Mutating a minibinder against an Actinomycetota transcriptional repressor

The target is a transcriptional repressor from Actinomycetota: MSAPTKRNTRQRTAIIDFLKTRKEFISAKELYSEMEDSKVGLSTIYRALSDLVNDGDLDVFIDNDGESRFRLCGSHHHHHLLCRKCGKSVEFQAPEAEALAEQLGASEGFTEMEHRLEIIGTCRECV

The starting binder is: SEAPFERLLAFLAEYRGRETRDPAVIAGVAREIERRGVEMARELGLDQEAARQIFRAFAREVAEFDPNATLDFYVAGHELLVIVLRALWRRANQ

This is the structural model for those sequences.
């Protein structure tokens, strides 16, 4: 594996730092628009996102218009309420559960931990 | 096998760093990317028409975003698209 250049590492870090401030999936165009002050070109953003996807650092999906959208993963926890009947999915944050999991993992010597909490039920419209 | 993704990425890599803004050159490369993207889908047993629409829509979006785009810019965008498609394919095949 070739090492990134110093500039690529700084630009990658800037993109990561910005993505840490966002909870929603964001497109490359939206990221470019919101990082306008940083003067990072869109092709640089494309290449940094490619590297991050290859490294497993991003959740991705393609929307109905064919546009790729990105969000940090790896150290982010994904928690969902899921309707067993219609598939409605509601993402939520569980910081207390995350803190407990981190404490347990650290005491057992685990690193780079990830967990998901899925609560499965029936939504009000399917009751 | 991931070979179809790697072949398309290798094709795109041939155009990295090309600063031409010639619309005819860019349009020609875009058509070839779409053709290869559809062939990639066929080799993977995926919906070819869906692949065509994804590549076609993405090419249109890149062109609309920056009408002065270089070929290198266009290539960078398509490299990201193929890498995203590979990531999604990996998840579906686990």
């Amino acid at each position: 594996m070739s090492a990134p250049t110093k500039r690529n590492t700084r630009q990658r870090t800037a993109i990561i730092d910005f993505l840490k401030t966002r909870k929603e999936f964001i497109s490359a165009k939206e990221l470019y628009s919101e990082m306008e002050d940083s003067k990072v070109g869109l092709s640089t953003i494309y290449r940094a996102l490619s590297d991050l996807v290859n490294d497993g650092d991003l959740d991705v999906f393609i929307d109905n218009d064919g546009e790729s959208r990105f969000r940090l993963c790896g150290s982010h926890h994904h928690h969902h309420l899921l309707c067993r009947k219609c598939g409605k999915s509601v993402e939520f944050q569980a910081p207390e559960a995350e803190a407990l999991a981190e404490q347990l993992g650290a005491s057992e010597g685990f690193t780079e931990m990830e967990h998901r909490l899925e609560i499965i039920g029936t939504c009000r419209e399917c009751v | 096998s991931e070979a179809p993704f790697e072949r398309l990425l290798a094709f795109l890599a041939e155009y990295r760093g090309r600063e031409t803004r010639d619309p005819a050159v860019i349009a020609g490369v875009a058509r070839e990317i779409e053709r290869r993207g559809v062939e990639m889908a066929r080799e993977l047993g995926l919906d070819q028409e869906a692949a065509r629409q994804i590549f076609r829509a993405f090419a249109r979006e890149v062109a609309e975003f920056d009408p002065n785009a270089t070929l290198d810019f266009y290539v960078a965008g398509h490299e990201l698209l193929v890498i995203v498609l590979r990531a999604l394919w990996r998840r579906a095949n686990q």

Every structure and every effect on binding described here is a computed prediction, presumably reasonable but never measured.

Following two mutations in the binder, F to E at position 65 and G to M at position 77, the complex shows greatly impaired predicted binding. In the starting design, F65 on helix 3 rests against the target's K29, Y32 and L42, while G77 on helix 4 grazes its Y46. The mutant has no reliable pose, so we can only guess that the new charge or the added bulk is unwelcome. The starting design remains the current lead.

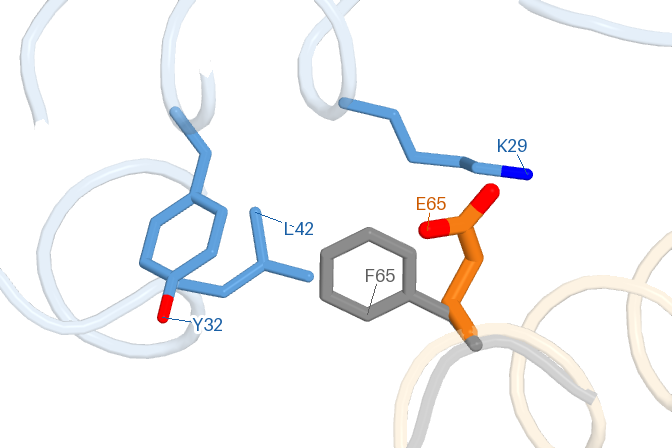
F to E at position 65, overlaid on the earlier pose, with the old side chain gray, the new one orange and target K29, Y32 and L42 blue. Throughout, dashed lines are the polar contacts of just the one model drawn; some don't hold up in repeat predictions, and the text doesn't count them.

The binder is changed by A to F at position 76 and L to M at position 88, and predicted binding improves. Both sit on helix 4. The new ring lies against target Y46 and R47, and M88 meets target F61 and I62 where leucine met V60 and I62. Binder I54 also reaches target I62. Better packing may outweigh the loss of the salt bridges to target R47, though neither mutation can claim the credit alone. Both carry forward.

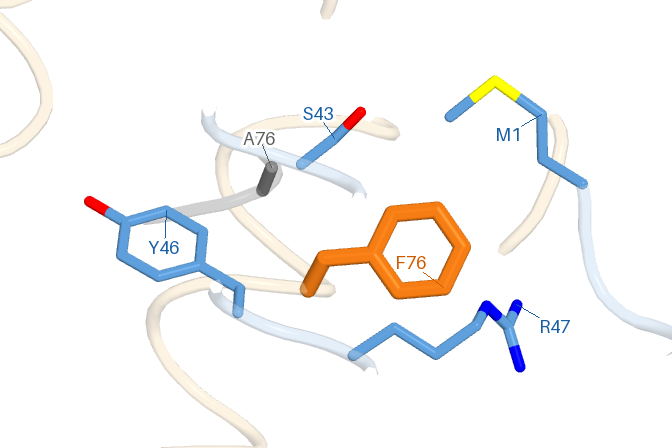
A to F at position 76, beside target M1, S43, Y46 and R47.

The mutant with F to W at position 76 and G to S at position 77 is one to drop, as it is predicted to bind far worse. Both original residues touch target Y46, the glycine only lightly. Enlarging two neighbours might crowd that tyrosine, but there is no dependable pose to check.

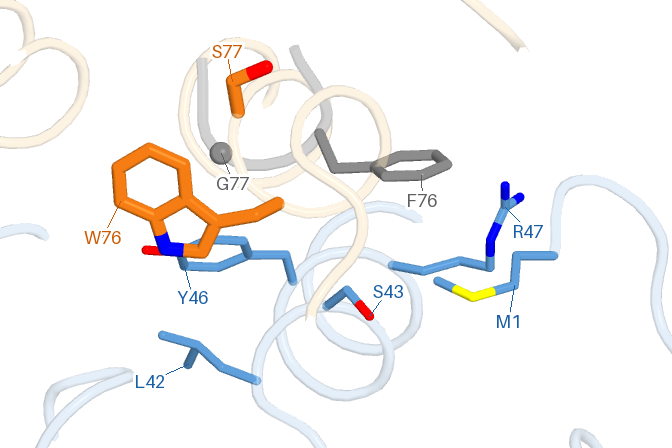
F to W at position 76 and G to S at position 77, overlaid on the earlier pose near target L42, S43, Y46 and R47.

Carrying F to L at position 65 and I to P at position 83, the binder is expected to be much weaker than the current lead. I83 normally sits against target S50, V53 and N54, and this mutant cannot be placed with confidence. Proline lacks the backbone NH that a helix relies on, so distortion of helix 4 is a plausible cause.

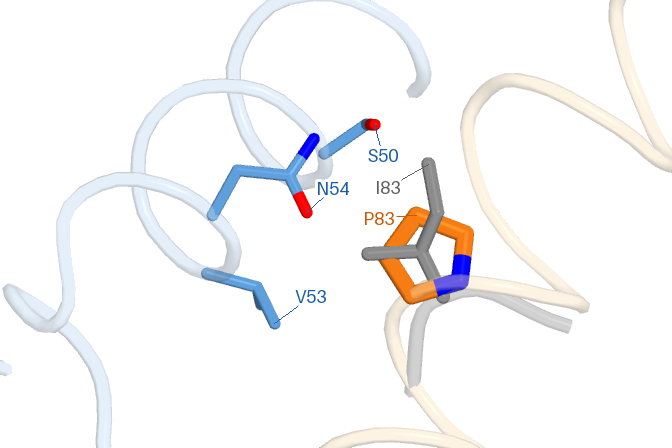
I to P at position 83, facing target S50, V53 and N54.

Following A to R at position 50 and F to D at position 73, the complex shows improved predicted binding. On helix 3, A50 has no lasting contact, whereas the long arginine hydrogen-bonds to the backbone of target D63 and N64. On helix 4, D73 gives up the ring's contact with target Y46, keeps L42 and hydrogen-bonds to the backbone of S43. Exposed target backbone seems to suit polar partners, and this mutant becomes the current lead.

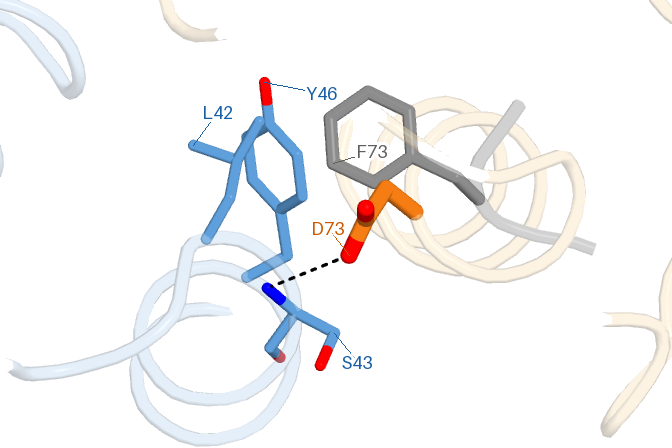
F to D at position 73, with target L42, S43 and Y46.

The binder is changed by D to T at position 66 and R to K at position 86, with no net effect on modelled binding. In the loop after helix 3, T66 settles against target L42, which aspartate only brushes. K86 loses arginine's hydrogen bond to target N54, and binder F65 loses much of its packing. Gains and losses may cancel, and neither mutation is kept.

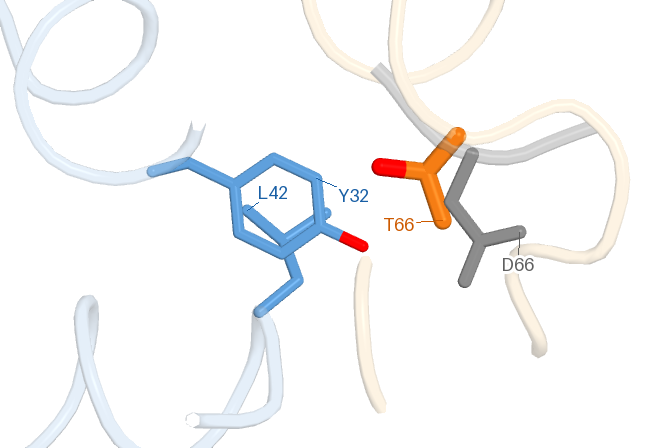
D to T at position 66, near target Y32 and L42.

The mutant with L to W at position 80 and L to I at position 85 brings no predicted gain or loss. L80 occupies a largely hydrophobic patch formed by target Y46, L49, S50 and F70. Tryptophan extends to V53, L58, V60 and S68 as well, while I85 stays on target I62. However, binder F76 leaves target Y46, so the larger ring may fit at its neighbours' expense. The current lead stands.

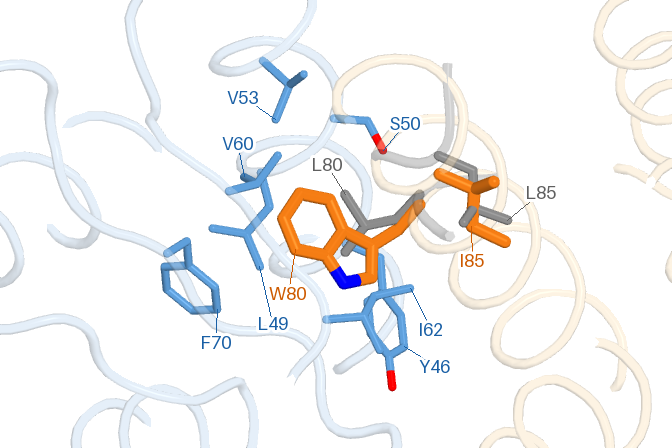
L to W at position 80 and L to I at position 85, among target Y46, L49, V53, V60, I62 and F70.

Carrying V to W at position 62 and I to W at position 83, the binder is predicted to be far weaker than the current lead. W62 on helix 3 keeps target Y46 and adds L42, but W83 loses target V53, and binder D73 lets go of target L42 and S43. Two bulky rings in place of compact side chains may keep the helices from seating properly.

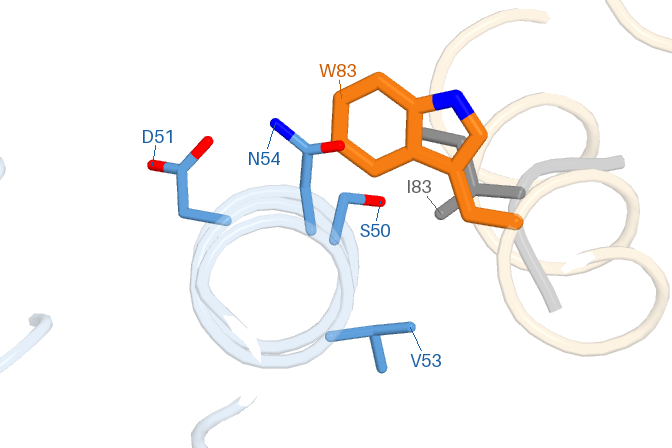
I to W at position 83, beside target S50, D51, V53 and N54.

Following A to N at position 57 and G to I at position 77, computed binding is severely impaired. N57 gains a hydrogen bond to the backbone of target D65, and I77 presses on target Y46. Meanwhile, binder F58 loses that same tyrosine and binder D73 loses target L42. A side chain at 77 probably takes up space that Y46 needs.

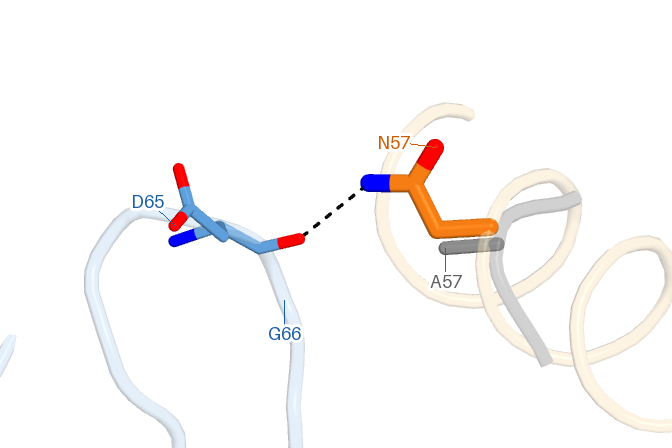
A to N at position 57 near target D65 and G66, with the old binder overlaid on the new pose.

The binder is changed by L to Q at position 81 and R to S at position 86, and predicted binding suffers. Leucine's light touch on target I62 and S68 disappears, as does arginine's hydrogen bond to target N54. Binder D73 again loses its contacts. A polar residue at 81 may unsettle the hydrophobic side of helix 4, although the two effects cannot be separated here.

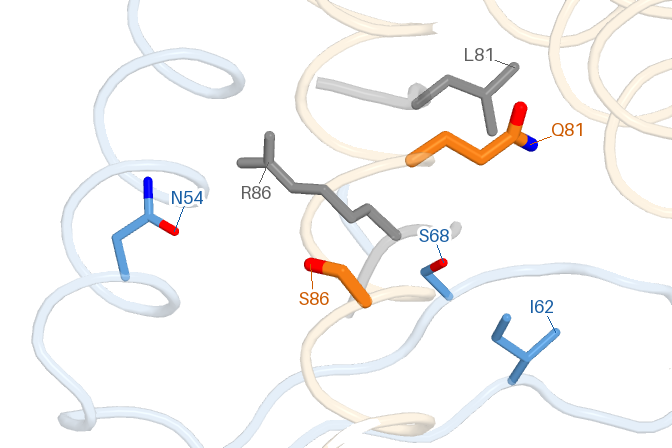
L to Q at position 81 and R to S at position 86, with target N54, I62 and S68.

The mutant with F to Q at position 58 and F to A at position 65 is a keeper, predicted to bind better. Q58 only skims target Y46, where the ring used to pack, and A65 retains target K29 and L42 while giving up A28 and Y32. In return, binder A57 meets target G66, and binder E61 lies against target K29 and hydrogen-bonds to its backbone. Shedding bulk may let helix 3 settle closer. This is now the current lead.

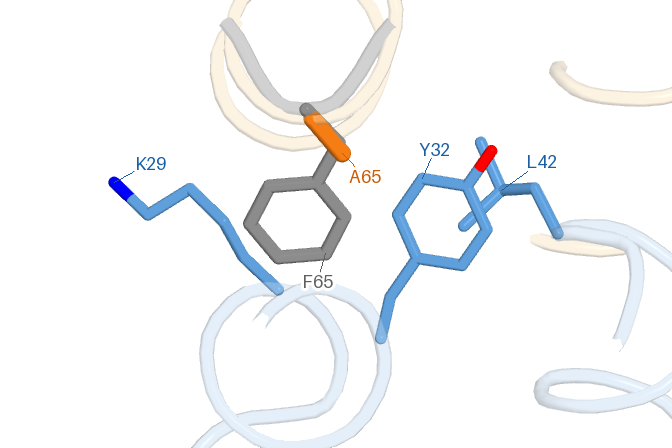
F to A at position 65 near target K29, Y32 and L42, with the old binder overlaid on the new pose.

Carrying A to W at position 65 and M to F at position 88, the binder is expected to be weaker than the current lead. W65 trades target L42 for Y32 and S33, and F88 leaves target I62 for L82 and G87. The salt bridge from binder E64 to target K29 also breaks. The rings find new partners, but apparently less useful ones.

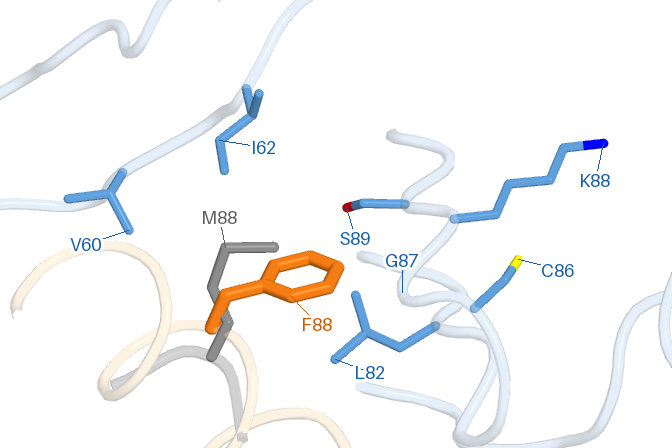
M to F at position 88, with target V60, I62, L82 and G87.

Following G to F at position 77 and L to N at position 80, the complex shows much poorer predicted binding. F77 pushes against target S43 and Y46, while N80 hydrogen-bonds to target S50 but abandons L49 and F70. The binder shifts, and helix 3 loses contacts with target K29 and Y46. Crowding at 77, lost hydrophobic packing at 80, or both could be responsible.

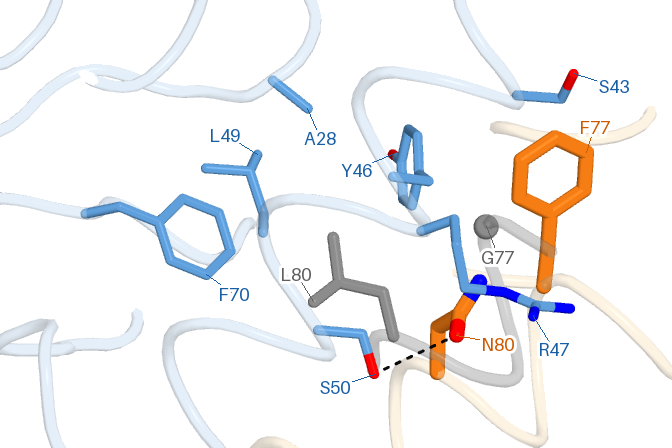
G to F at position 77 and L to N at position 80, among target S43, Y46, L49, S50 and F70.

The binder is changed by R to E at position 86 and A to K at position 92, leaving modelled binding about the same. The hydrogen bond to target N54 goes, and position 92, near the end of helix 4, makes no stable contact either way. That bond therefore looks dispensable, which points to glutamine at 81 as the likelier problem in the earlier mutant with serine at 86. Neither mutation is adopted.

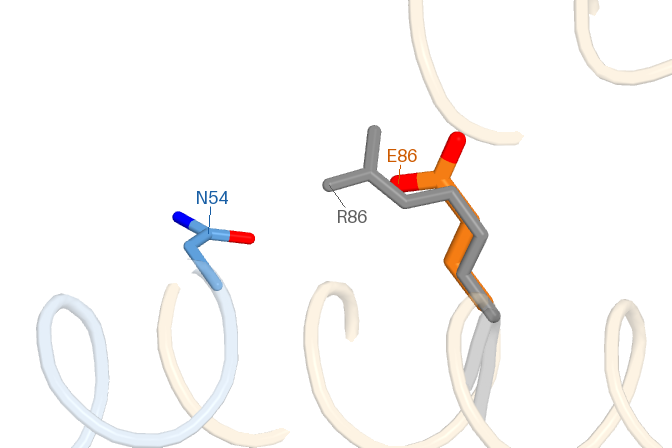
R to E at position 86, next to target N54.

The mutant with F to A at position 76 and V to T at position 84 is a predicted tie, so it is set aside. Alanine still touches target S43, Y46 and R47, and binder D72 regains its salt bridge to R47, perhaps making up for the missing ring. T84 keeps target V60 but loses I62 and F70.

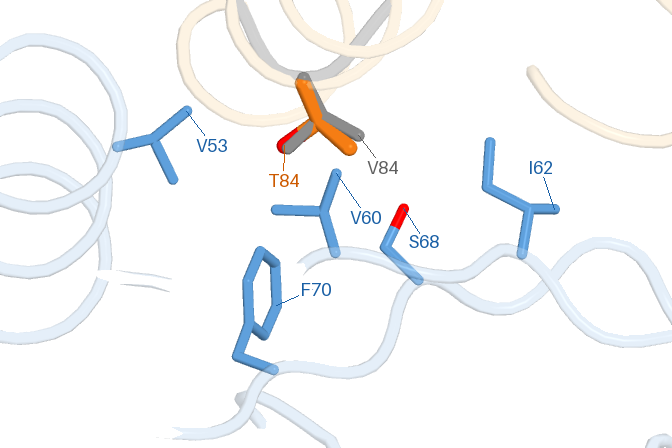
V to T at position 84, facing target V53, V60, I62, S68 and F70.

Carrying I to Q at position 83 and R to V at position 91, the binder is expected to be no different from the current lead, which stays. Glutamine merely brushes target S50, V53 and N54, and valine drops arginine's faint contact with target V60 and E118. A new hydrogen bond from the backbone of binder L80 to target S50 may offset isoleucine's lost packing.

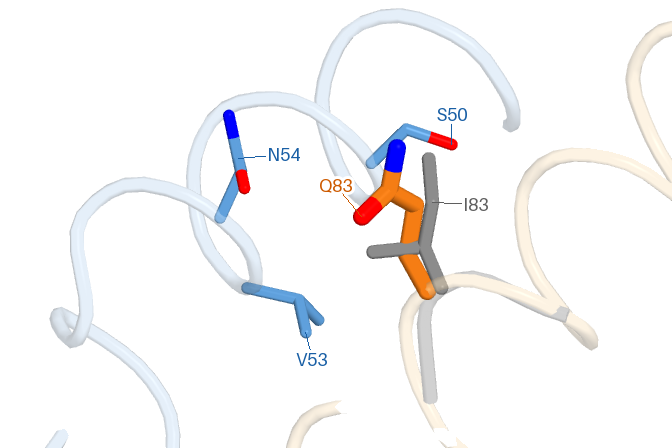
I to Q at position 83, beside target S50, V53 and N54.

Following L to R at position 9 and F to A at position 76, the complex shows essentially unchanged predicted binding, and neither mutation is kept. Position 9 on helix 1 has no sustained target contact before or after. Alanine again reaches the same target residues as phenylalanine, while binder R16 comes up against the like-charged target R47. The ring at 76 seems optional in this background.

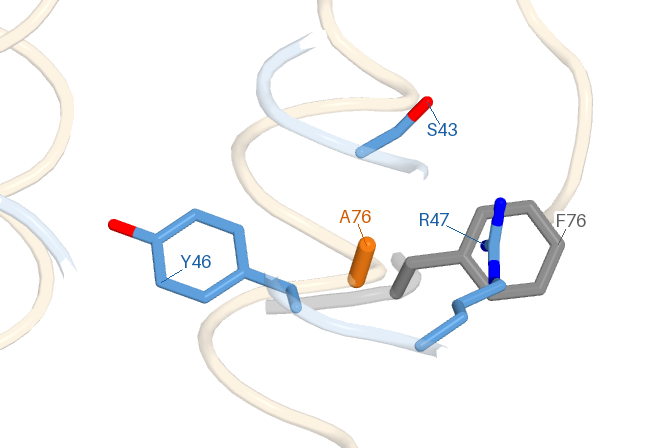
F to A at position 76, with target S43, Y46 and R47.

The best design overall combines A to R at position 50, F to Q at 58, F to A at 65, F to D at 73, A to F at 76 and L to M at 88. It has a confidently modelled interface and is predicted to bind far better than the starting design.

Its sequence is: SEAPFERLLAFLAEYRGRETRDPAVIAGVAREIERRGVEMARELGLDQERARQIFRAQAREVAEADPNATLDDYVFGHELLVIVLRAMWRRANQ

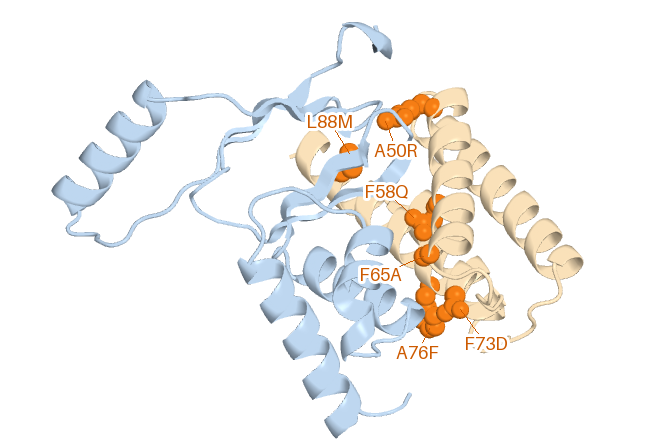
The final complex, with the target pale blue, the binder pale orange and side chains that differ from the start as orange spheres.

The predictions favor a hydrophobic stripe along binder helix 4. L80 sits on target Y46, L49 and F70, I83 on target V53, and V84, L85 and M88 gather around target I62. There is some latitude: mutants with tryptophan at 80, glutamine at 83 or threonine at 84 hold level, position 76 accepts alanine or phenylalanine, and position 86 takes either charge.

On helix 3, they favor small and polar side chains. R50 reaches the backbone of target D63 and N64, while Q58 and A65 accompany a fit in which binder E61 and E64 engage target K29. Aspartate at 73, early in helix 4, belongs to this polar set too. All of these mutations arrive in pairs, so their individual shares are uncertain.

Above all, the predictions favor keeping glycine at 77, opposite target Y46. Every mutant that replaces it fares far worse, although each carries a second mutation. With the same caveat, they argue against proline in helix 4, polar residues at 80 or 81, tryptophans at 62 and 83, and large rings at both 65 and 88.